Student: The target is a bacterial protein annotated as carbon monoxide dehydrogenase, possibly just one domain of it.

Its sequence is: MKIDGTYAFKAPQDKVWEIFNTVEYLQEALPGCEKLEEVEPGKYDVYLKIGISAVKGKYKGKFEIADPRPPNSYKLIGEGKGLPGFVKGEALIELSTEGEGTLLAYHGDMQVGGLLAGIGQRMIGGISKMMLEQFFKSIEKIVNQKGNIGG

The starting design, a 74-residue minibinder, is: SRLSERVARRVDRLIIRSNRAYDEGNWPLYRRSVERLASVVERYGSYLDGLHYAYARYLIEEYLADEEARLAAQ

In silico complex, binder last:
Amino acid sequence: MKIDGTYAFKAPQDKVWEIFNTVEYLQEALPGCEKLEEVEPGKYDVYLKIGISAVKGKYKGKFEIADPRPPNSYKLIGEGKGLPGFVKGEALIELSTEGEGTLLAYHGDMQVGGLLAGIGQRMIGGISKMMLEQFFKSIEKIVNQKGNIGG
Amino acid sequence: SRLSERVARRVDRLIIRSNRAYDEGNWPLYRRSVERLASVVERYGSYLDGLHYAYARYLIEEYLADEEARLAAQ
Repeated sequence: MKIDGTYAFKAPQDKVWEIFNTVEYLQEALPGCEKLEEVEPGKYDVYLKIGISAVKGKYKGKFEIADPRPPNSYKLIGEGKGLPGFVKGEALIELSTEGEGTLLAYHGDMQVGGLLAGIGQRMIGGISKMMLEQFFKSIEKIVNQKGNIGG
Repeated sequence: SRLSERVARRVDRLIIRSNRAYDEGNWPLYRRSVERLASVVERYGSYLDGLHYAYARYLIEEYLADEEARLAAQ
């Protein structure tokens, strides 16, 4: 299933890029994150706890940042598994400057299996978009904590 | 707490029912379920953990956007 969207950050592109590539800030921003560990450059082990209904559970996953072109773009390749099932996917992430801010665009594909496949595309897609929104909002909050990007 | 657990289970049932109804094209059940979810969240949303609340809000907002689009097309 495709997952596409945009998010507008009130921060310079290179600052947004820096935060996206800092494991400490990623761990703080990831919804439900219990642990995030960079095991090799650009490769991460991640542990999440999700409290939402049919997807409730602990998930163990990994993801890789591939083909980075700082501060403009990279590809995310990832997978995760818990008792309800598994998820696999990849996304192209593109940043561009708009005024004094940054536009992030993402274009991805996601596959789900096990019991997760049975909850339907609307719910899986909705949870995924909601988690991305929470993540982007947290990144923007972190940017505001580190700087004086005025509102 | 026992109230927080009951609110969470009630919200979960409404989430599952509404998404299933949507996927099956059961629009009356979808509408009733999301409107009931909105009522529960309005009264008891503070008893949900943050991610659970965020998804419930997302679903309600998607419903409202869908309804606005449907009414505009009439």

What is the site like?

Tutor: It centres on a helical stretch of the target, where M123, G126, I127 and M130 form a nonpolar surface with loop residues P31 and I52, flanked by charged R122 and K129. The binder's third helix lays L51, A54, Y55 and Y58 across it. On its first helix, I15 and N19 meet target M123, and D12 meets target S53. Binder Y22 and Y30 engage target R122. All the structures and changes in binding we discuss are predictions, not measurements.

Student: The first step is E61R/Y63F. What happens?

Tutor: Predicted affinity rises, and this becomes the working design. On the third helix, E61 has no lasting contact, whereas R61 forms a salt bridge with target E133. Replacing a negative charge with a positive one near that glutamate plausibly helps. Position 63 makes no stable contact with either ring, though its contribution cannot be separated.

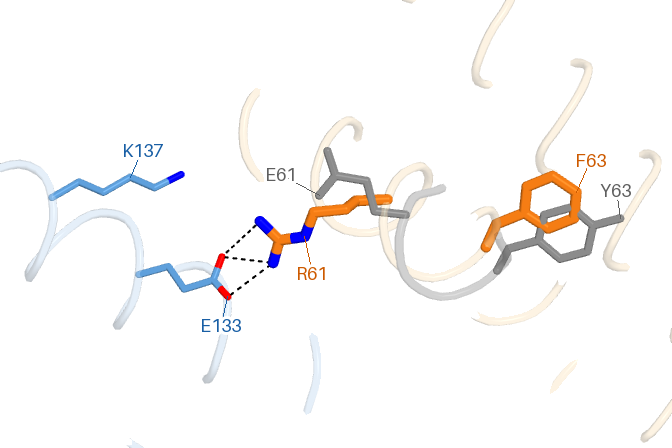
E61R/Y63F beside target E133 and K137, with old side chains gray, new ones orange and target residues blue. Only one of the repeated predictions is pictured each time, with dashes for its possible hydrogen bonds; the text counts only contacts that most of the models share.

Student: What about N19W/Y55Q?

Tutor: It ranks far worse and is dropped. Binder N19 normally rests on target M123, and Y55 covers target I52, G126, I127 and M130. The variant cannot be placed reliably, so its contacts are unknown. Glutamine may cover that nonpolar patch poorly, or tryptophan may crowd the first helix against the target.

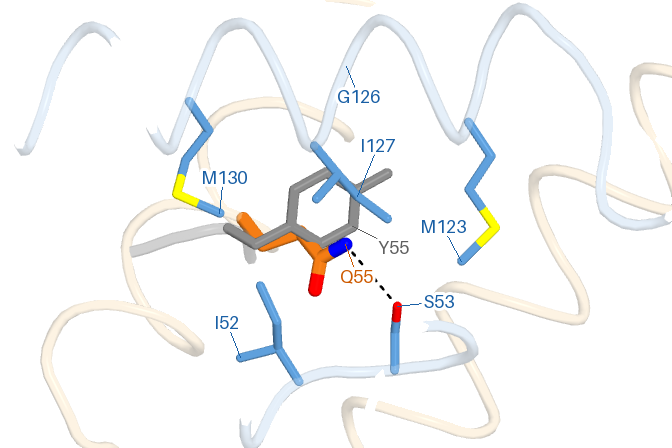
Y55Q among target I52, M123, G126, I127 and M130.

Student: How does I16L/D49E fare?

Tutor: It ranks better, and both substitutions are kept. On the first helix, I16 only grazes target S53, while L16 settles against target M123. Moving the side chain's branch outward may help it fit the methionine. Binder loop residue 49 just brushes target G51 before and after, so its contacts explain little.

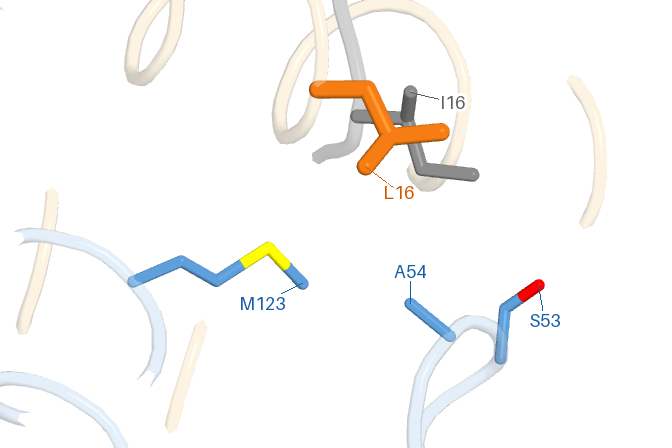
I16L near target S53, A54 and M123.

Student: And D23G/A54G?

Tutor: Predicted affinity falls sharply, so the working design stands. Binder D23 skims target G120, Q121 and R122, and A54 sits on target M130; afterwards there is no dependable pose. Glycine removes those side chains and tends to destabilize helices, either of which could matter.

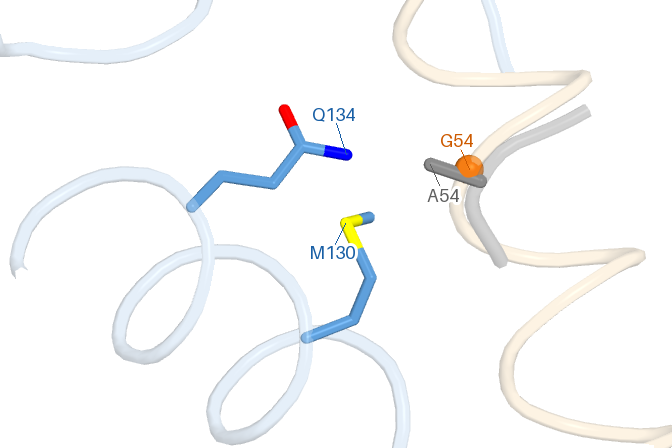
A54G beside target M130 and Q134.

Student: What does L51A/E62N do?

Tutor: This pair ranks much worse and is discarded. Binder L51 nestles among target P31, I52 and M130, while E62 hardly reaches target R122. The new arrangement is uncertain. Alanine would probably leave a nonpolar gap, though the lost charge at 62 may also count.

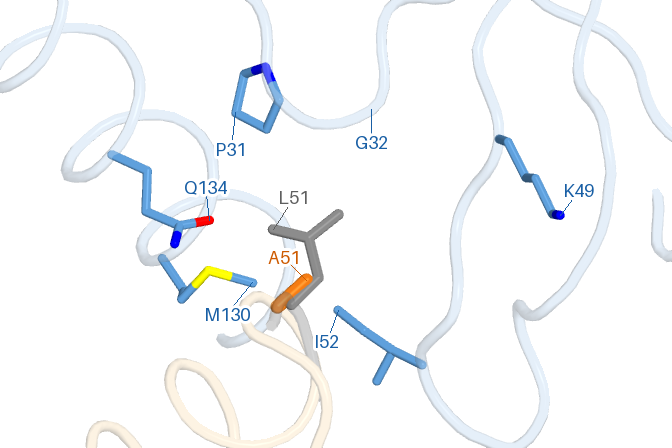
L51A near target P31, I52 and M130.

Student: Next is L16F/Y55F.

Tutor: Predicted affinity falls steeply, and neither stays. Binder L16 and Y55 both touch target M123, with Y55 also spanning the surrounding nonpolar patch. No trustworthy pose shows what replaces this. The larger ring at 16 or the missing hydroxyl at 55 could be responsible.

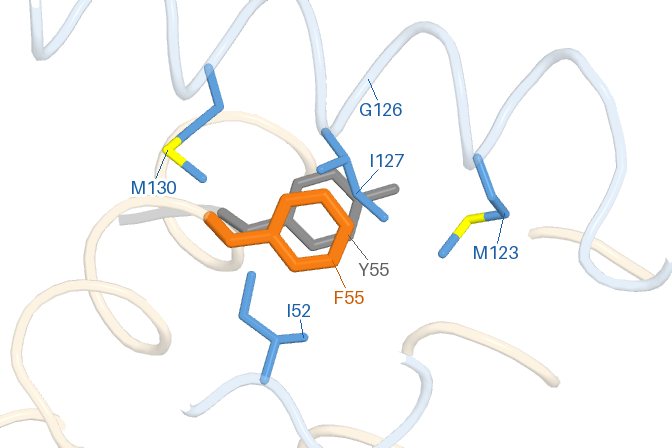
Y55F among target I52, M123, G126, I127 and M130.

Student: How about L16I/Y22R?

Tutor: It ranks far worse and is set aside. Back as isoleucine, binder residue 16 loses target M123. R22 still lies against target R122, as the tyrosine does, but now two positive charges sit close together. Binder Y30 also loses its hydrogen bond to that arginine. Repulsion and lost packing are both plausible costs.

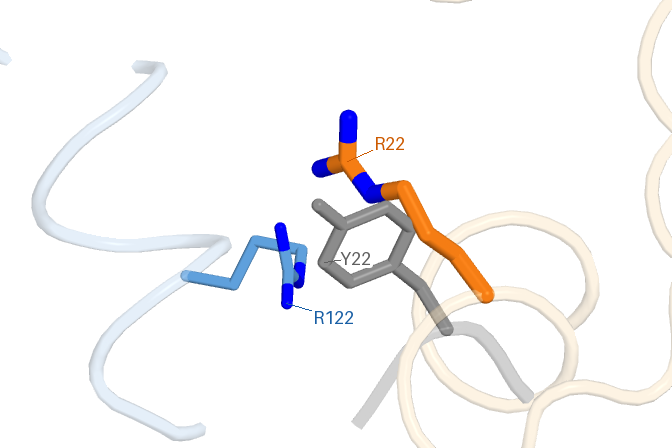
Y22R beside target R122.

Student: What comes of V34A/A54I?

Tutor: Predicted affinity rises, and both join the working design. Where A54 touches target M130, I54 reaches target Q134 too, so the larger side chain may fill spare room. Residue 34, on the binder's second helix, has no lasting contact either way. Elsewhere, binder N19 gains contact with target R122, and binder D23 hydrogen bonds to the backbone of target Q121 and R122, while binder D12 loses a hydrogen bond to target S53. The gain may partly reflect this wider adjustment.

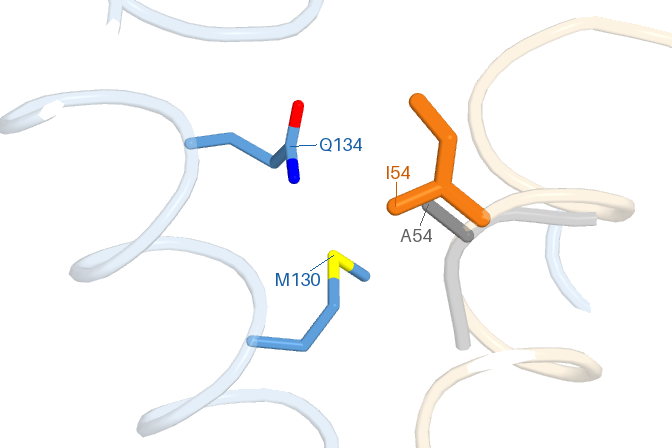
A54I beside target M130 and Q134.

Student: And I15V/E62R?

Tutor: The ranking is far worse, so nothing changes. Binder I15 leans on target M123, and E62 lies at the fringe of target R122. The variant has no convincing placement, but valine could shorten a useful contact, and arginine could repel the target's arginine.

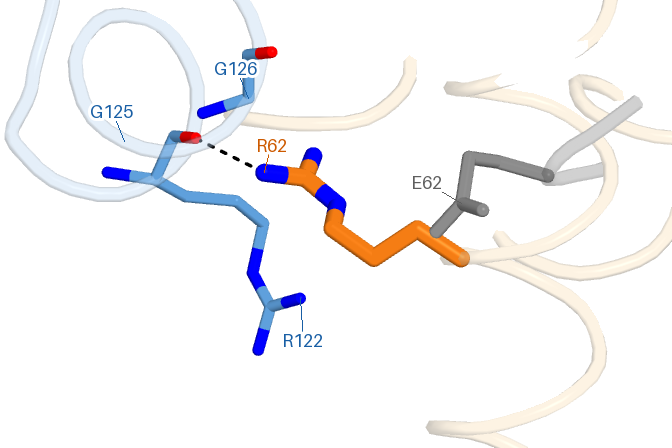
E62R near target R122, G125 and G126.

Student: What happens with E62S/D66Q?

Tutor: A large fall in predicted affinity rules it out. On the third helix, D66 forms a salt bridge with target R122, which E62 also grazes. The new contacts are unresolved, but both replacements are neutral, so lost attraction to that arginine is a reasonable inference.

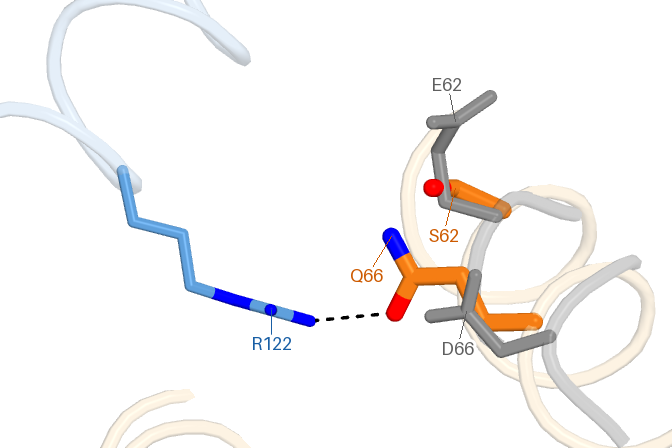
E62S/D66Q near target R122.

Student: Where does Y22E/L51F rank?

Tutor: Far worse than the working design, which stays. Binder Y22 lies along target R122, and L51 fits among target P31, I52, M130 and M131. The variant's pose is unreliable. Phenylalanine may be too bulky there, and glutamate, despite its complementary charge, lacks the flat ring that tyrosine offers an arginine.

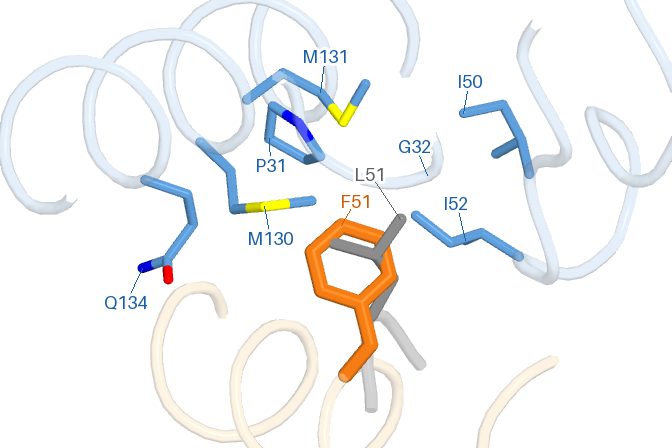
L51F, overlaid on the earlier design's pose, near target P31, I52, M130 and M131.

Student: What about Y58F/E62R?

Tutor: Predicted affinity falls a long way, and the pair is dropped. Binder Y58 covers target G126, K129 and M130, while E62 is marginal to target R122. No clear pose emerges. Repulsion from R62 would fit both steps containing it, but losing the hydroxyl at 58 may matter too.

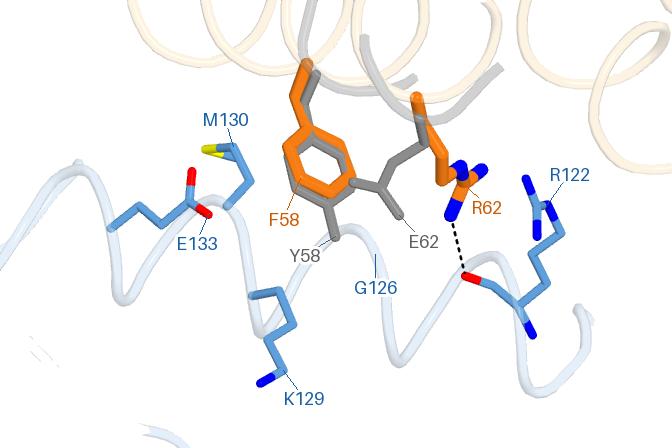
Y58F/E62R near target R122, G126, K129 and M130.

Student: The next step is Y22R/I54K.

Tutor: It ranks much worse and is not kept. K54 hydrogen bonds to target Q134 but gives up isoleucine's contact with target M130, and R22 again puts positive charge beside target R122. Binder D12 regains its hydrogen bond, and binder D23 gains a salt bridge to target R122 while losing its bond to target Q121. Binder I15 and N19 lose their packing on target M123 and R122, respectively. Apparently the new polar contacts cannot offset the repulsion and lost packing.

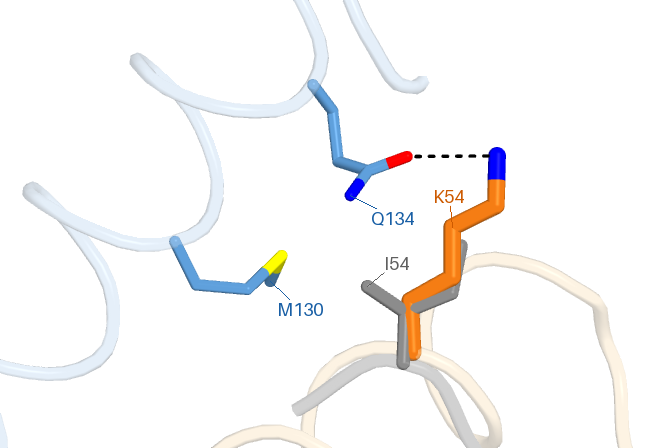
I54K beside target M130 and Q134.

Student: How does L16F/L51M compare?

Tutor: Predicted affinity is about unchanged, and the working design keeps its leucines. F16 only brushes target I119 and M123, where L16 rests on that methionine. M51 retains target P31 and I52, trading target M130 and M131 for I50. Tolerance of F16 here casts suspicion on Y55F in the earlier pair, although the surrounding design differs.

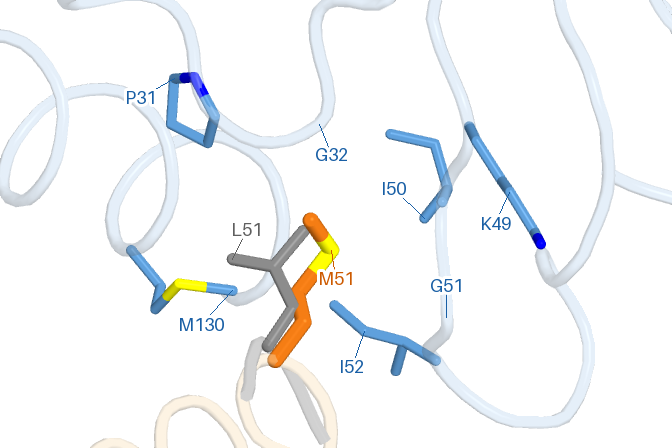
L51M near target P31, I50, I52 and M130.

Student: And D23E/D66Y?

Tutor: That ranks far worse, so both are discarded. E23 preserves aspartate's hydrogen bonds to the target backbone, but Y66 loses the salt bridge to target R122. Binder Y30 also loses its hydrogen bond to that arginine, although N19 gains one, and binder L51 leaves target M131. The missing salt bridge is a plausible cause, without being isolated.

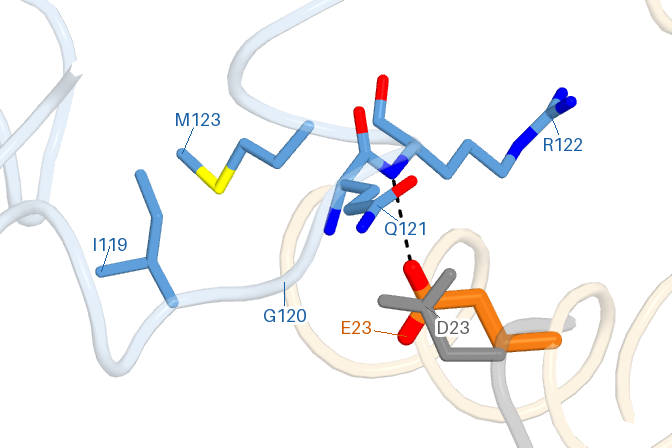
D23E beside target G120, Q121 and R122.

Student: What does D23Y/H52Q give?

Tutor: A steep fall in predicted affinity, and it is dropped. Binder D23 holds the backbone of target Q121 and R122, whereas H52, on the third helix, scarcely meets target G51 and I52. With no reliable new pose, one can only infer that tyrosine may not fit where a small carboxylate accepts hydrogen bonds.

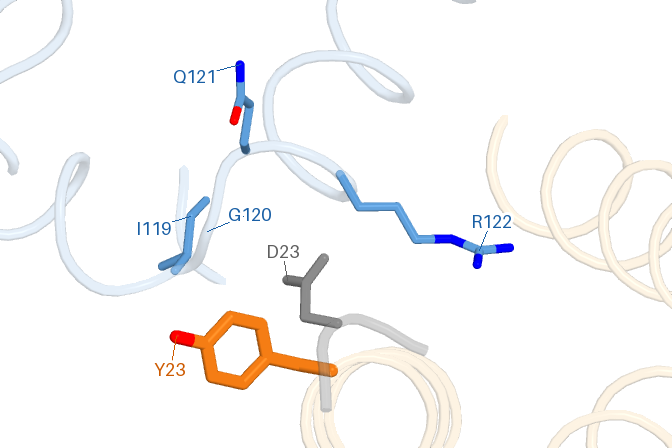
D23Y near target I119, G120, Q121 and R122.

Student: How about N19L/I54L?

Tutor: It ranks much worse, leaving the working design intact. Binder N19 contacts target R122 and M123, and I54 contacts target M130 and Q134; where the leucines sit is uncertain. One removes a polar amide and the other changes branching, so polarity or shape could be at issue.

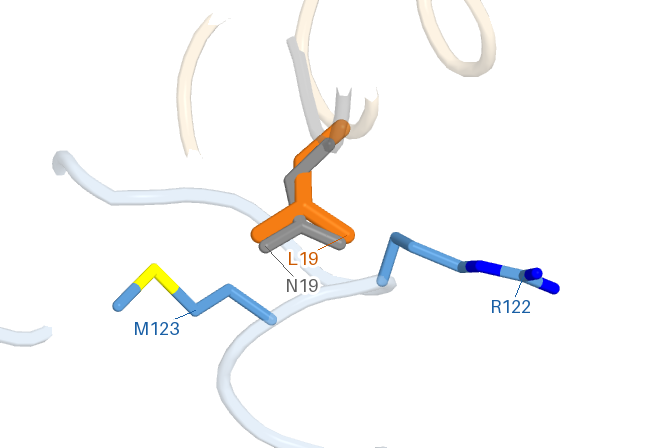
N19L, overlaid on the earlier design's pose, beside target R122 and M123.

Student: What follows from Y55L/E62Q?

Tutor: Predicted affinity falls heavily, and neither is retained. Binder Y55 spreads over target I52, M123, G126, I127 and M130, and E62 skims target R122. The variant's placement is unclear. Leucine may not replace the broad ring, and glutamine removes a negative charge near the arginine.

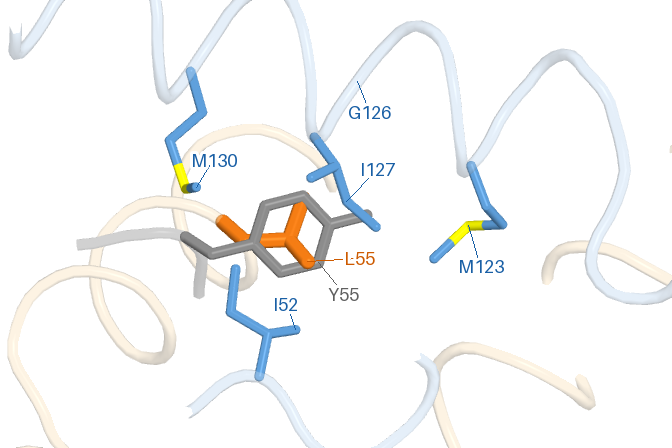
Y55L among target I52, M123, G126, I127 and M130.

Student: And N19Q/Y22W?

Tutor: It ranks far worse and is set aside. Binder N19 and Y22 both lie against target R122, and the variant yields no credible pose. Each substitution keeps similar chemistry but adds size, so crowding is possible.

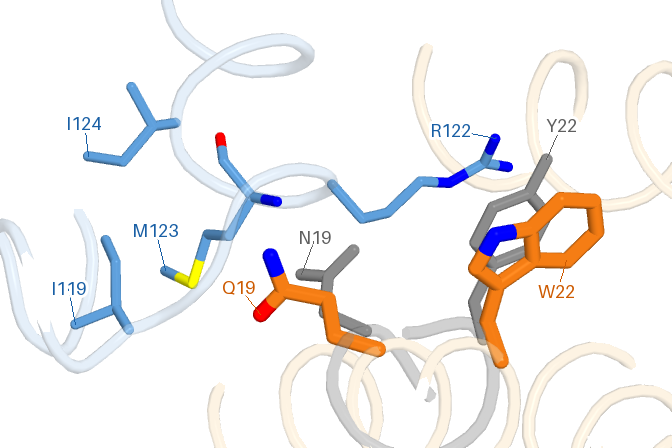
N19Q/Y22W, overlaid on the earlier design's pose, near target I119, R122, M123 and I124.

Student: Which design is best overall?

Tutor: The one carrying I16L/V34A/D49E/A54I/E61R/Y63F. It ranks far better than the start, and its interface is predicted with confidence.

Its sequence is: SRLSERVARRVDRLILRSNRAYDEGNWPLYRRSAERLASVVERYGSYLEGLHYIYARYLIREFLADEEARLAAQ

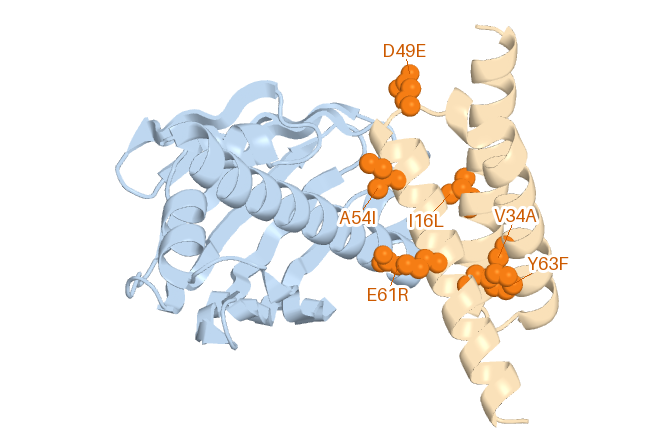
The final complex, with the target pale blue, the binder pale orange and side chains that differ from the start as orange spheres.

Student: So what does this target want from a binder?

Tutor: Substitutions come in pairs here, so each position's preference is an inference. The predictions favor closely fitted nonpolar side chains over the target's methionines: binder I15 and L16 on target M123, and binder L51, I54, Y55 and Y58 around target M130. At the edge, they favor a positive binder R61 opposite target E133. Around target R122, they favor binder Y22's ring, Y30's hydrogen bond, a compact N19, D66's salt bridge and D23's hydrogen bonds to the backbone. Binder E62 also seems worth keeping acidic, since every pair changing it ranks far worse.

The predictions disfavor pairs that put positive charge at binder positions 22 or 62, remove the acids near target R122, introduce glycine into the contacting helices, or replace binder Y55, even with phenylalanine.